# Recognition of a tRNA-modifying enzyme by a helical minibinder

A protein surface that mixes positive charges, aromatic rings and exposed backbone makes competing demands on a binder. Nonpolar groups need close-fitting cover, while polar groups that lose their water need new partners. The site considered here, on the tRNA-uridine aminocarboxypropyltransferase from Aeromonadales, presents this mixture, much of it on loops.

Target sequence: MSRVTCPRCRLPERTCLCAQVQPQTCPLPVVVLQHPQEAKHAKSTVPLLQLALPDVTRVVAEAMAPLSPPAQGRWWLLYPDDKAVDIDTTAPAGLDISGLVVLDGTWRKTRRLRHLNPWLNELPALSFSRAPAGRYAMRKGPGGQALSTLESLAHVLHRLSPVFDPAPLHHLLACRVAQFHPHGYA

Starting minibinder, 66 residues: EHLFFNPYDQAFALRGLREAAADDPELVALATRRIDRFFNESDDPERFYRLIDYFWAELERRRRAR

Predicted starting complex, target first:
Amino acid sequence: MSRVTCPRCRLPERTCLCAQVQPQTCPLPVVVLQHPQEAKHAKSTVPLLQLALPDVTRVVAEAMAPLSPPAQGRWWLLYPDDKAVDIDTTAPAGLDISGLVVLDGTWRKTRRLRHLNPWLNELPALSFSRAPAGRYAMRKGPGGQALSTLESLAHVLHRLSPVFDPAPLHHLLACRVAQFHPHGYA
Amino acid sequence: EHLFFNPYDQAFALRGLREAAADDPELVALATRRIDRFFNESDDPERFYRLIDYFWAELERRRRAR
Repeated sequence: MSRVTCPRCRLPERTCLCAQVQPQTCPLPVVVLQHPQEAKHAKSTVPLLQLALPDVTRVVAEAMAPLSPPAQGRWWLLYPDDKAVDIDTTAPAGLDISGLVVLDGTWRKTRRLRHLNPWLNELPALSFSRAPAGRYAMRKGPGGQALSTLESLAHVLHRLSPVFDPAPLHHLLACRVAQFHPHGYA
Repeated sequence: EHLFFNPYDQAFALRGLREAAADDPELVALATRRIDRFFNESDDPERFYRLIDYFWAELERRRRAR
């Protein structure tokens, strides 16, 4: 592995993805709270998300100060809570979503993030039920889906703002996946 | 090989199994308990998906026995 890293994408020079990035404006404020252990994984998609959506805020911590309320609307937590509003079956009009908080980590890690940040549990929760399978999906069986944090956010941003095009994000992820899986999948 | 491991991936896998096994409430109850125990004990994505695969295979086995 090359020890030289690209100063923009932070990947080794041999696997630099900067030529594949098509930056977009995020249609609303997004904060990603990433568990510190997830930040150590080379396969985290949050760095790719920041390259493609430079105005997304990434916080690598187990705890953070509560976000200031927006002037209008509310922050919503993107999380598959039992009581979350499903954006694929509920029209977004009238939901008053002014920003999203996204938790990046496993179920255990994200439950710990919610425990250590109880203000997250006071936010209305947003989820989704219909998203295309990613190019790296390894799950087999009916309805099998393997979605990165990047793919999850791209879907929701498109549903909240139809003019937001998720295709550049999907393309960037596909390029990254190809670096790990050049021979494809079962 | 997983690029990430997050709550939506796990939630979709569990939802898919529950929907497919809706006519087998015993299997759904067992899967729910085992997956809930898994989340209290492990953070290993490959073990999670092997557990999901086990329950898909068990669903198929029970359907053939009917």

All structures and binding outcomes described here are computed predictions, and none comes from an experiment. Each variant makes one substitution in the template, the best design up to that point, and is compared with it.

## R15H

Replacing Arg15 with histidine in the binder's first helix leaves the modelled interaction about the same. A long cation gives way to a shorter, mostly neutral ring, but neither design can be placed reliably on the target, so there are no contacts to compare. The template keeps arginine.

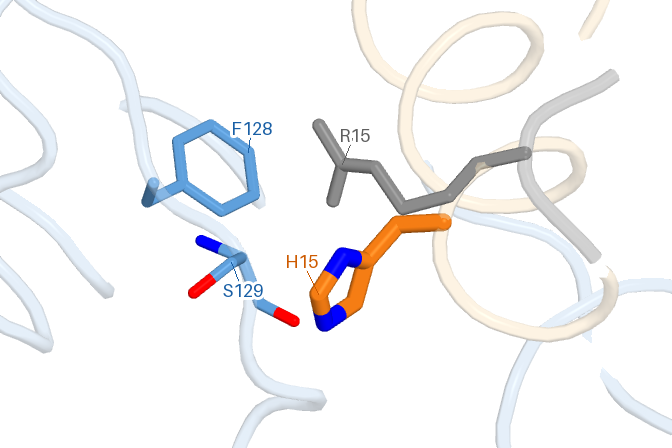
R15H beside target Phe128 and Ser129, with the old side chain in gray, the new one in orange and target residues in blue. Dashes in these pictures mark polar contacts in a single prediction; the text counts only contacts that most of the models share.

## F39M

With methionine in place of Phe39, in the binder's second helix, the modelled interaction gets far stronger. The binder, previously without a dependable placement, now has a defined one, with its Met39 against target Trp107. A flexible thioether can adapt to an indole surface and may fit where a rigid phenyl ring does not. This variant becomes the template.

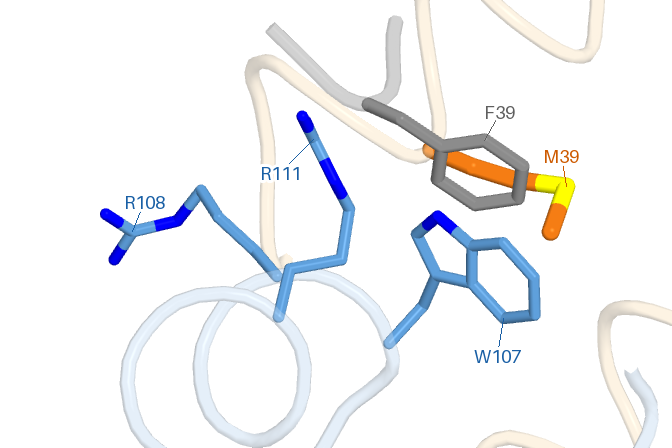
F39M with target Trp107, Arg108 and Arg111.

## D43Y

Tyrosine in place of the binder's loop residue Asp43 makes the modelled interaction far weaker. The aspartate lies against target Thr106 and Arg108, forming a hydrogen bond with the first and a salt bridge with the second. With tyrosine, no reliable arrangement of the complex emerges. A bulky neutral ring is probably a poor substitute for a compact anion beside this basic patch, and aspartate stays.

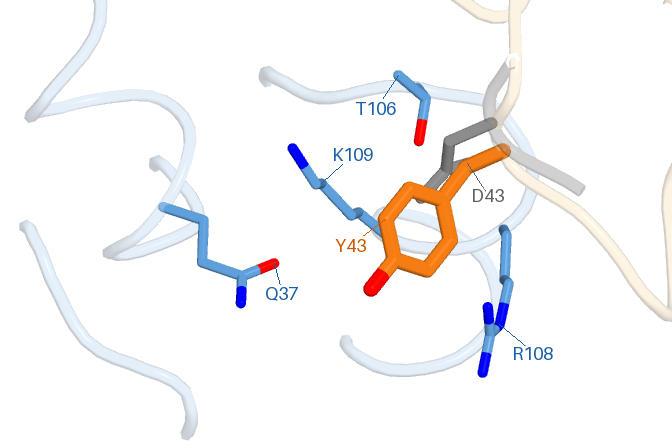
D43Y with target Gln37, Thr106, Arg108 and Lys109.

## F5V

The modelled interaction weakens when Phe5, in the binder's N-terminal loop, becomes valine. Phenylalanine rests against target Thr106, whereas valine only grazes that residue and the adjacent Gly105. Binder Phe4 also loses contact with target Tyr136 and Met138. Although contacts appear elsewhere, the larger ring seems to help seat this loop, and it is retained.

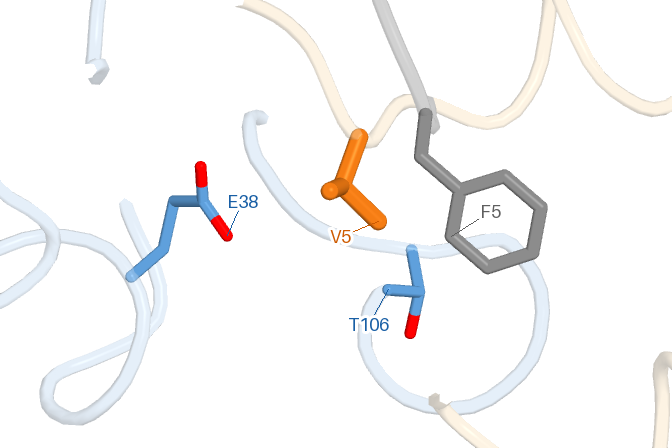
F5V with target Glu38 and Thr106.

## D9S

Changing Asp9 to serine in the binder's first helix strengthens the modelled interaction. Aspartate forms a hydrogen bond with the backbone of target Leu147, while serine merely brushes target Ala146 and Leu147. Elsewhere, binder Ala11 meets target Trp107 and binder His2 gains a hydrogen bond to target Glu38, though other contacts lapse.

The original bond may not repay the cost of stripping water from a carboxylate, or the smaller residue may let the helix settle better. Serine is carried forward in the new template.

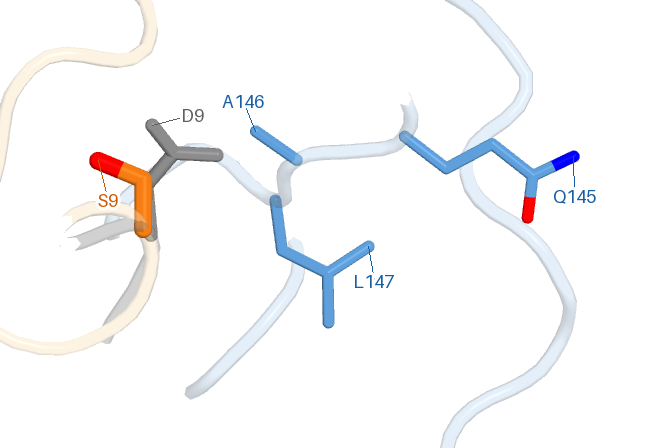
D9S with target Gln145, Ala146 and Leu147.

## E1D

Shortening the binder's terminal Glu1 to aspartate gives a weaker modelled interaction. Glutamate only skims target Lys43 and Met138. Aspartate sits against both, forms a salt bridge with the lysine and hydrogen-bonds to target His181 and Tyr185. These gains do not explain the outcome, although the separation of binder Ala11 from target Trp107 may contribute. The template is unchanged.

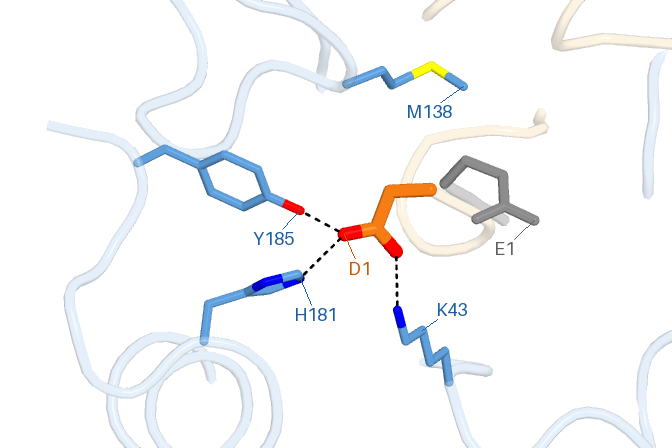
E1D with target Lys43, Met138, His181 and Tyr185.

## M39W

When Met39 in the binder's second helix becomes tryptophan, the modelled interaction gets far weaker. The new residue still meets target Trp107, and its backbone gains a hydrogen bond to target Arg111. However, binder Leu3, Phe4 and Phe5 lose their respective contacts with target Lys43, Ser148 and Thr106.

Both phenylalanine and tryptophan fare much worse than methionine here, which suggests that a rigid ring is hard to accommodate without disturbing the wider interface. Methionine stays.

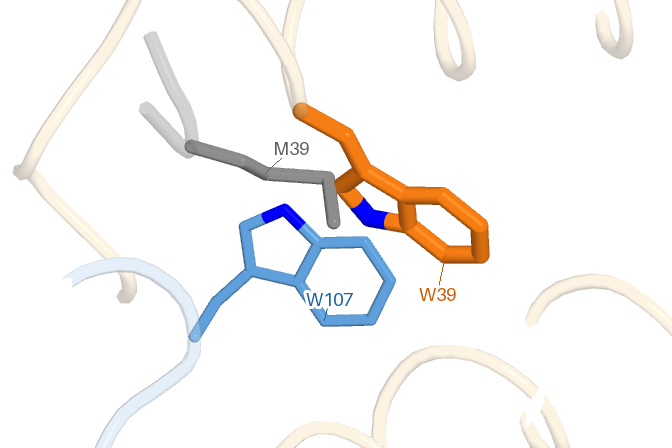
M39W with target Trp107.

## E1Q

Glutamine in place of binder Glu1 makes little difference to the modelled interaction. The glutamate's faint contacts with target Lys43 and Met138 disappear, and the amide finds no lasting partner. The negative charge thus appears dispensable, and the poorer showing of aspartate may reflect its shorter reach. The template retains glutamate.

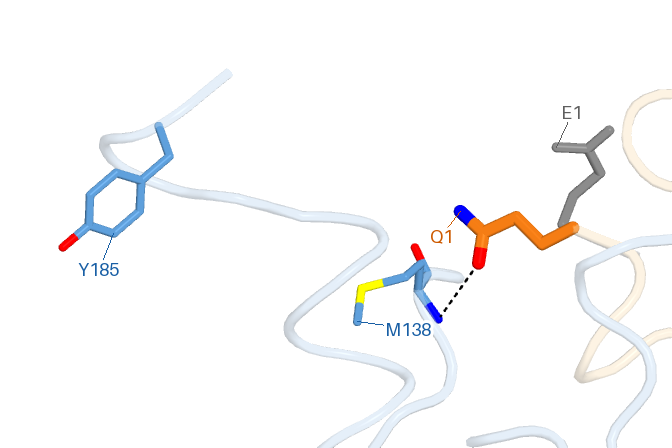
E1Q with target Met138 and Tyr185.

## Q10N

A weaker modelled interaction follows when Gln10, in the binder's first helix, is shortened to asparagine. Glutamine lies along target Trp107 and hydrogen-bonds to its backbone. Asparagine hardly reaches that residue, and binder Ala11 loses contact with it too. Since the amide group is the same, the missing methylene is the likely cause. Glutamine is kept.

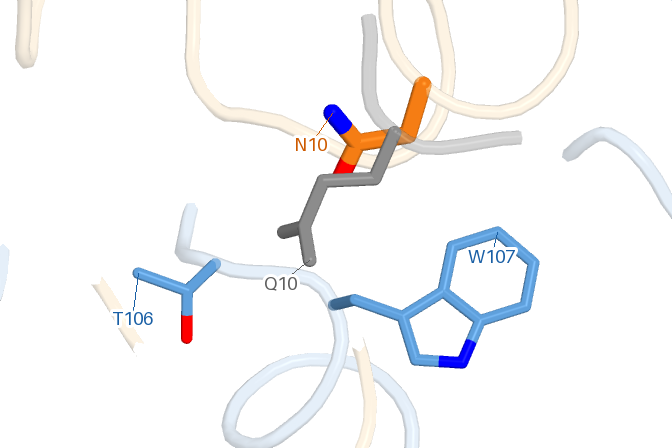
Q10N with target Thr106 and Trp107.

## Y49V

Substituting valine for Tyr49 in the binder's third helix weakens the modelled interaction greatly. Both side chains contact target Arg139, and the loss elsewhere is between binder Ala11 and target Trp107, so the contacts hardly account for so large an effect. Tyrosine may offer the arginine a cation–π interaction that valine cannot, and β-branched valine is also less suited to a helix. Tyrosine remains.

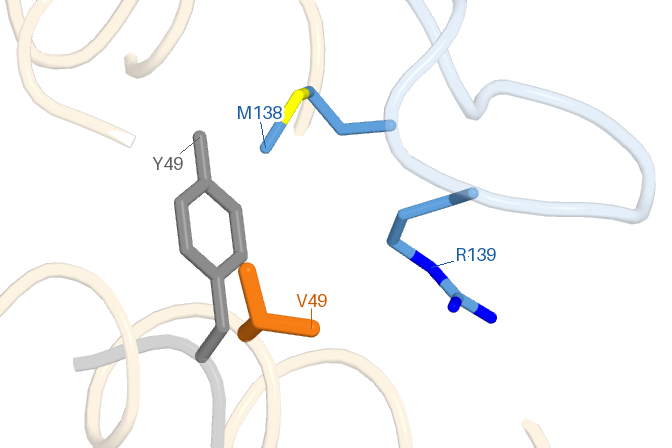
Y49V with target Met138 and Arg139.

## Y8I

The modelled interaction gets weaker with isoleucine in place of Tyr8 in the binder's first helix. Tyrosine nestles among target Leu78, Tyr79, Pro80 and Phe128 and forms a hydrogen bond with the backbone of target Tyr79. Isoleucine preserves much of the nonpolar contact but loses target Tyr79 altogether, while binder Gln10 and Ala11 no longer lie against target Trp107. This pocket appears to favor a ring with a polar tip, which the template keeps.

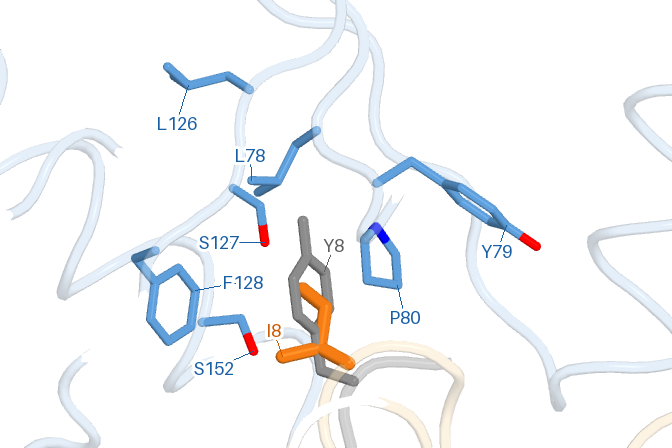
Y8I with target Leu78, Tyr79, Pro80, Leu126, Ser127, Phe128 and Ser152.

## P7A

Exchanging Pro7 for alanine at the start of the binder's first helix makes the modelled interaction stronger. Proline touches target Tyr79, Pro80, Thr106, Trp107 and Thr110. Alanine gives up target Pro80 and Thr106 but adds a main-chain hydrogen bond with the backbone of target Gly105.

Proline has no amide hydrogen to donate, so supplying one plausibly explains the gain. The binder's preceding loop also shifts its contacts, with Leu3 reaching target Tyr185 and Phe4 reaching target Thr45 and Leu173. This variant becomes the template.

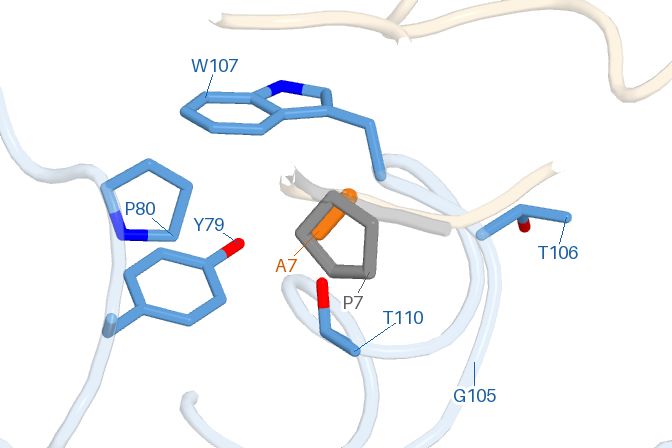
P7A with target Tyr79, Pro80, Gly105, Thr106, Trp107 and Thr110.

## I52T

Threonine in place of Ile52, in the binder's third helix, leaves the modelled interaction essentially unchanged. Isoleucine makes only glancing contact with target Arg139, and threonine has no persistent partner. The position seems peripheral, and isoleucine stays.

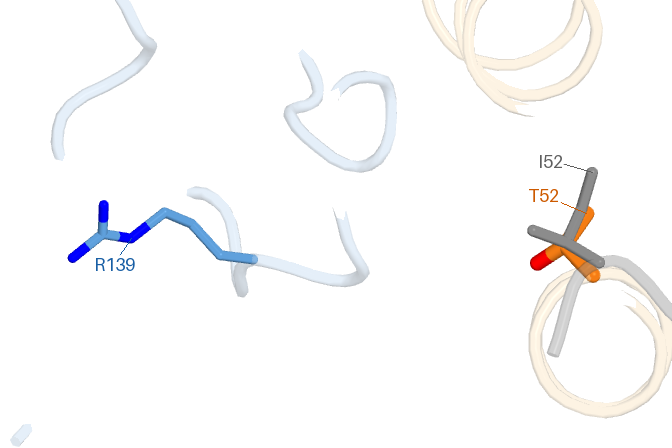
I52T with target Arg139.

## H2W

The modelled interaction holds steady when His2, in the binder's N-terminal loop, becomes tryptophan. Histidine leans on target Met138, whereas the larger indole scarcely meets it. That contact apparently contributes little, and the substitution is not adopted.

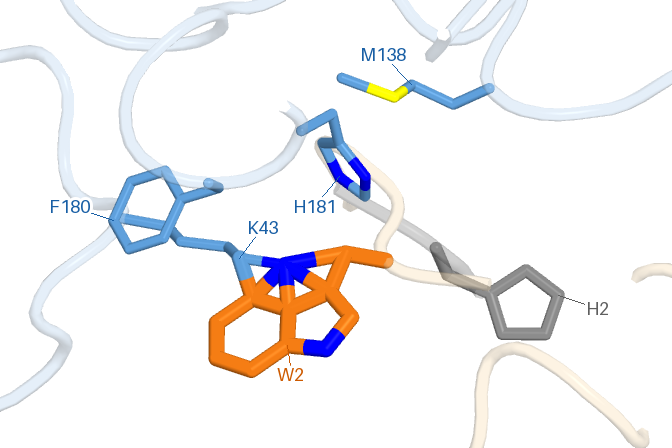
H2W with target Lys43, Met138, Phe180 and His181.

## G16R

Replacing Gly16 with arginine in the binder's first helix has no appreciable effect on the modelled interaction. Glycine makes no regular contact with the target, while arginine hydrogen-bonds to the backbone of target Gln145. The cost of immobilizing a long side chain may cancel the benefit. The template keeps glycine.

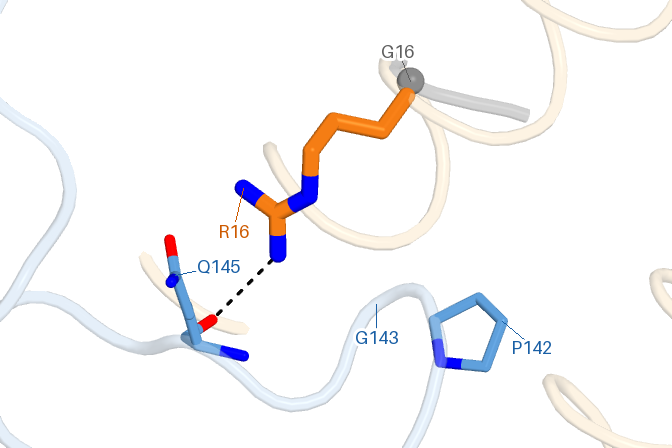
G16R with target Pro142, Gly143 and Gln145.

## P7A+D9S+F39M

The best design overall carries P7A+D9S+F39M. Its modelled interaction is far stronger than that of the starting design, and its interface is predicted with confidence.

Final sequence: EHLFFNAYSQAFALRGLREAAADDPELVALATRRIDRFMNESDDPERFYRLIDYFWAELERRRRAR

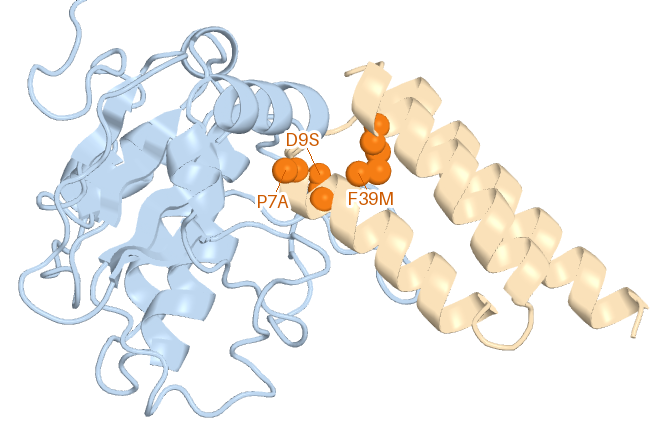
The whole final complex, with the target in pale blue, the binder in pale orange and the side chains changed by P7A+D9S+F39M as orange spheres.

## What the target asks of a binder

The predictions favor a close fit around target Trp107, provided by a flexible methionine at binder position 39, a glutamine long enough to reach the target backbone from position 10, and an alanine at 7 whose main chain can bond to target Gly105. They also favor a small neutral serine at binder position 9, phenylalanine at 5, tyrosine at 8 in the pocket around target Pro80, aspartate at 43 beside target Arg108, and tyrosine at 49 against target Arg139.

Binder positions 2, 16 and 52 tolerate the substitutions tried, and position 1 accepts glutamine but not aspartate. The changes to avoid are aromatic rings at 39 or 43, proline at 7, aspartate at 9, a shorter amide at 10, and branched aliphatic residues in place of the rings at 5, 8 and 49. Extra polar contacts at the margins bring no predicted gain in these variants, so the fit of the central side chains deserves attention first.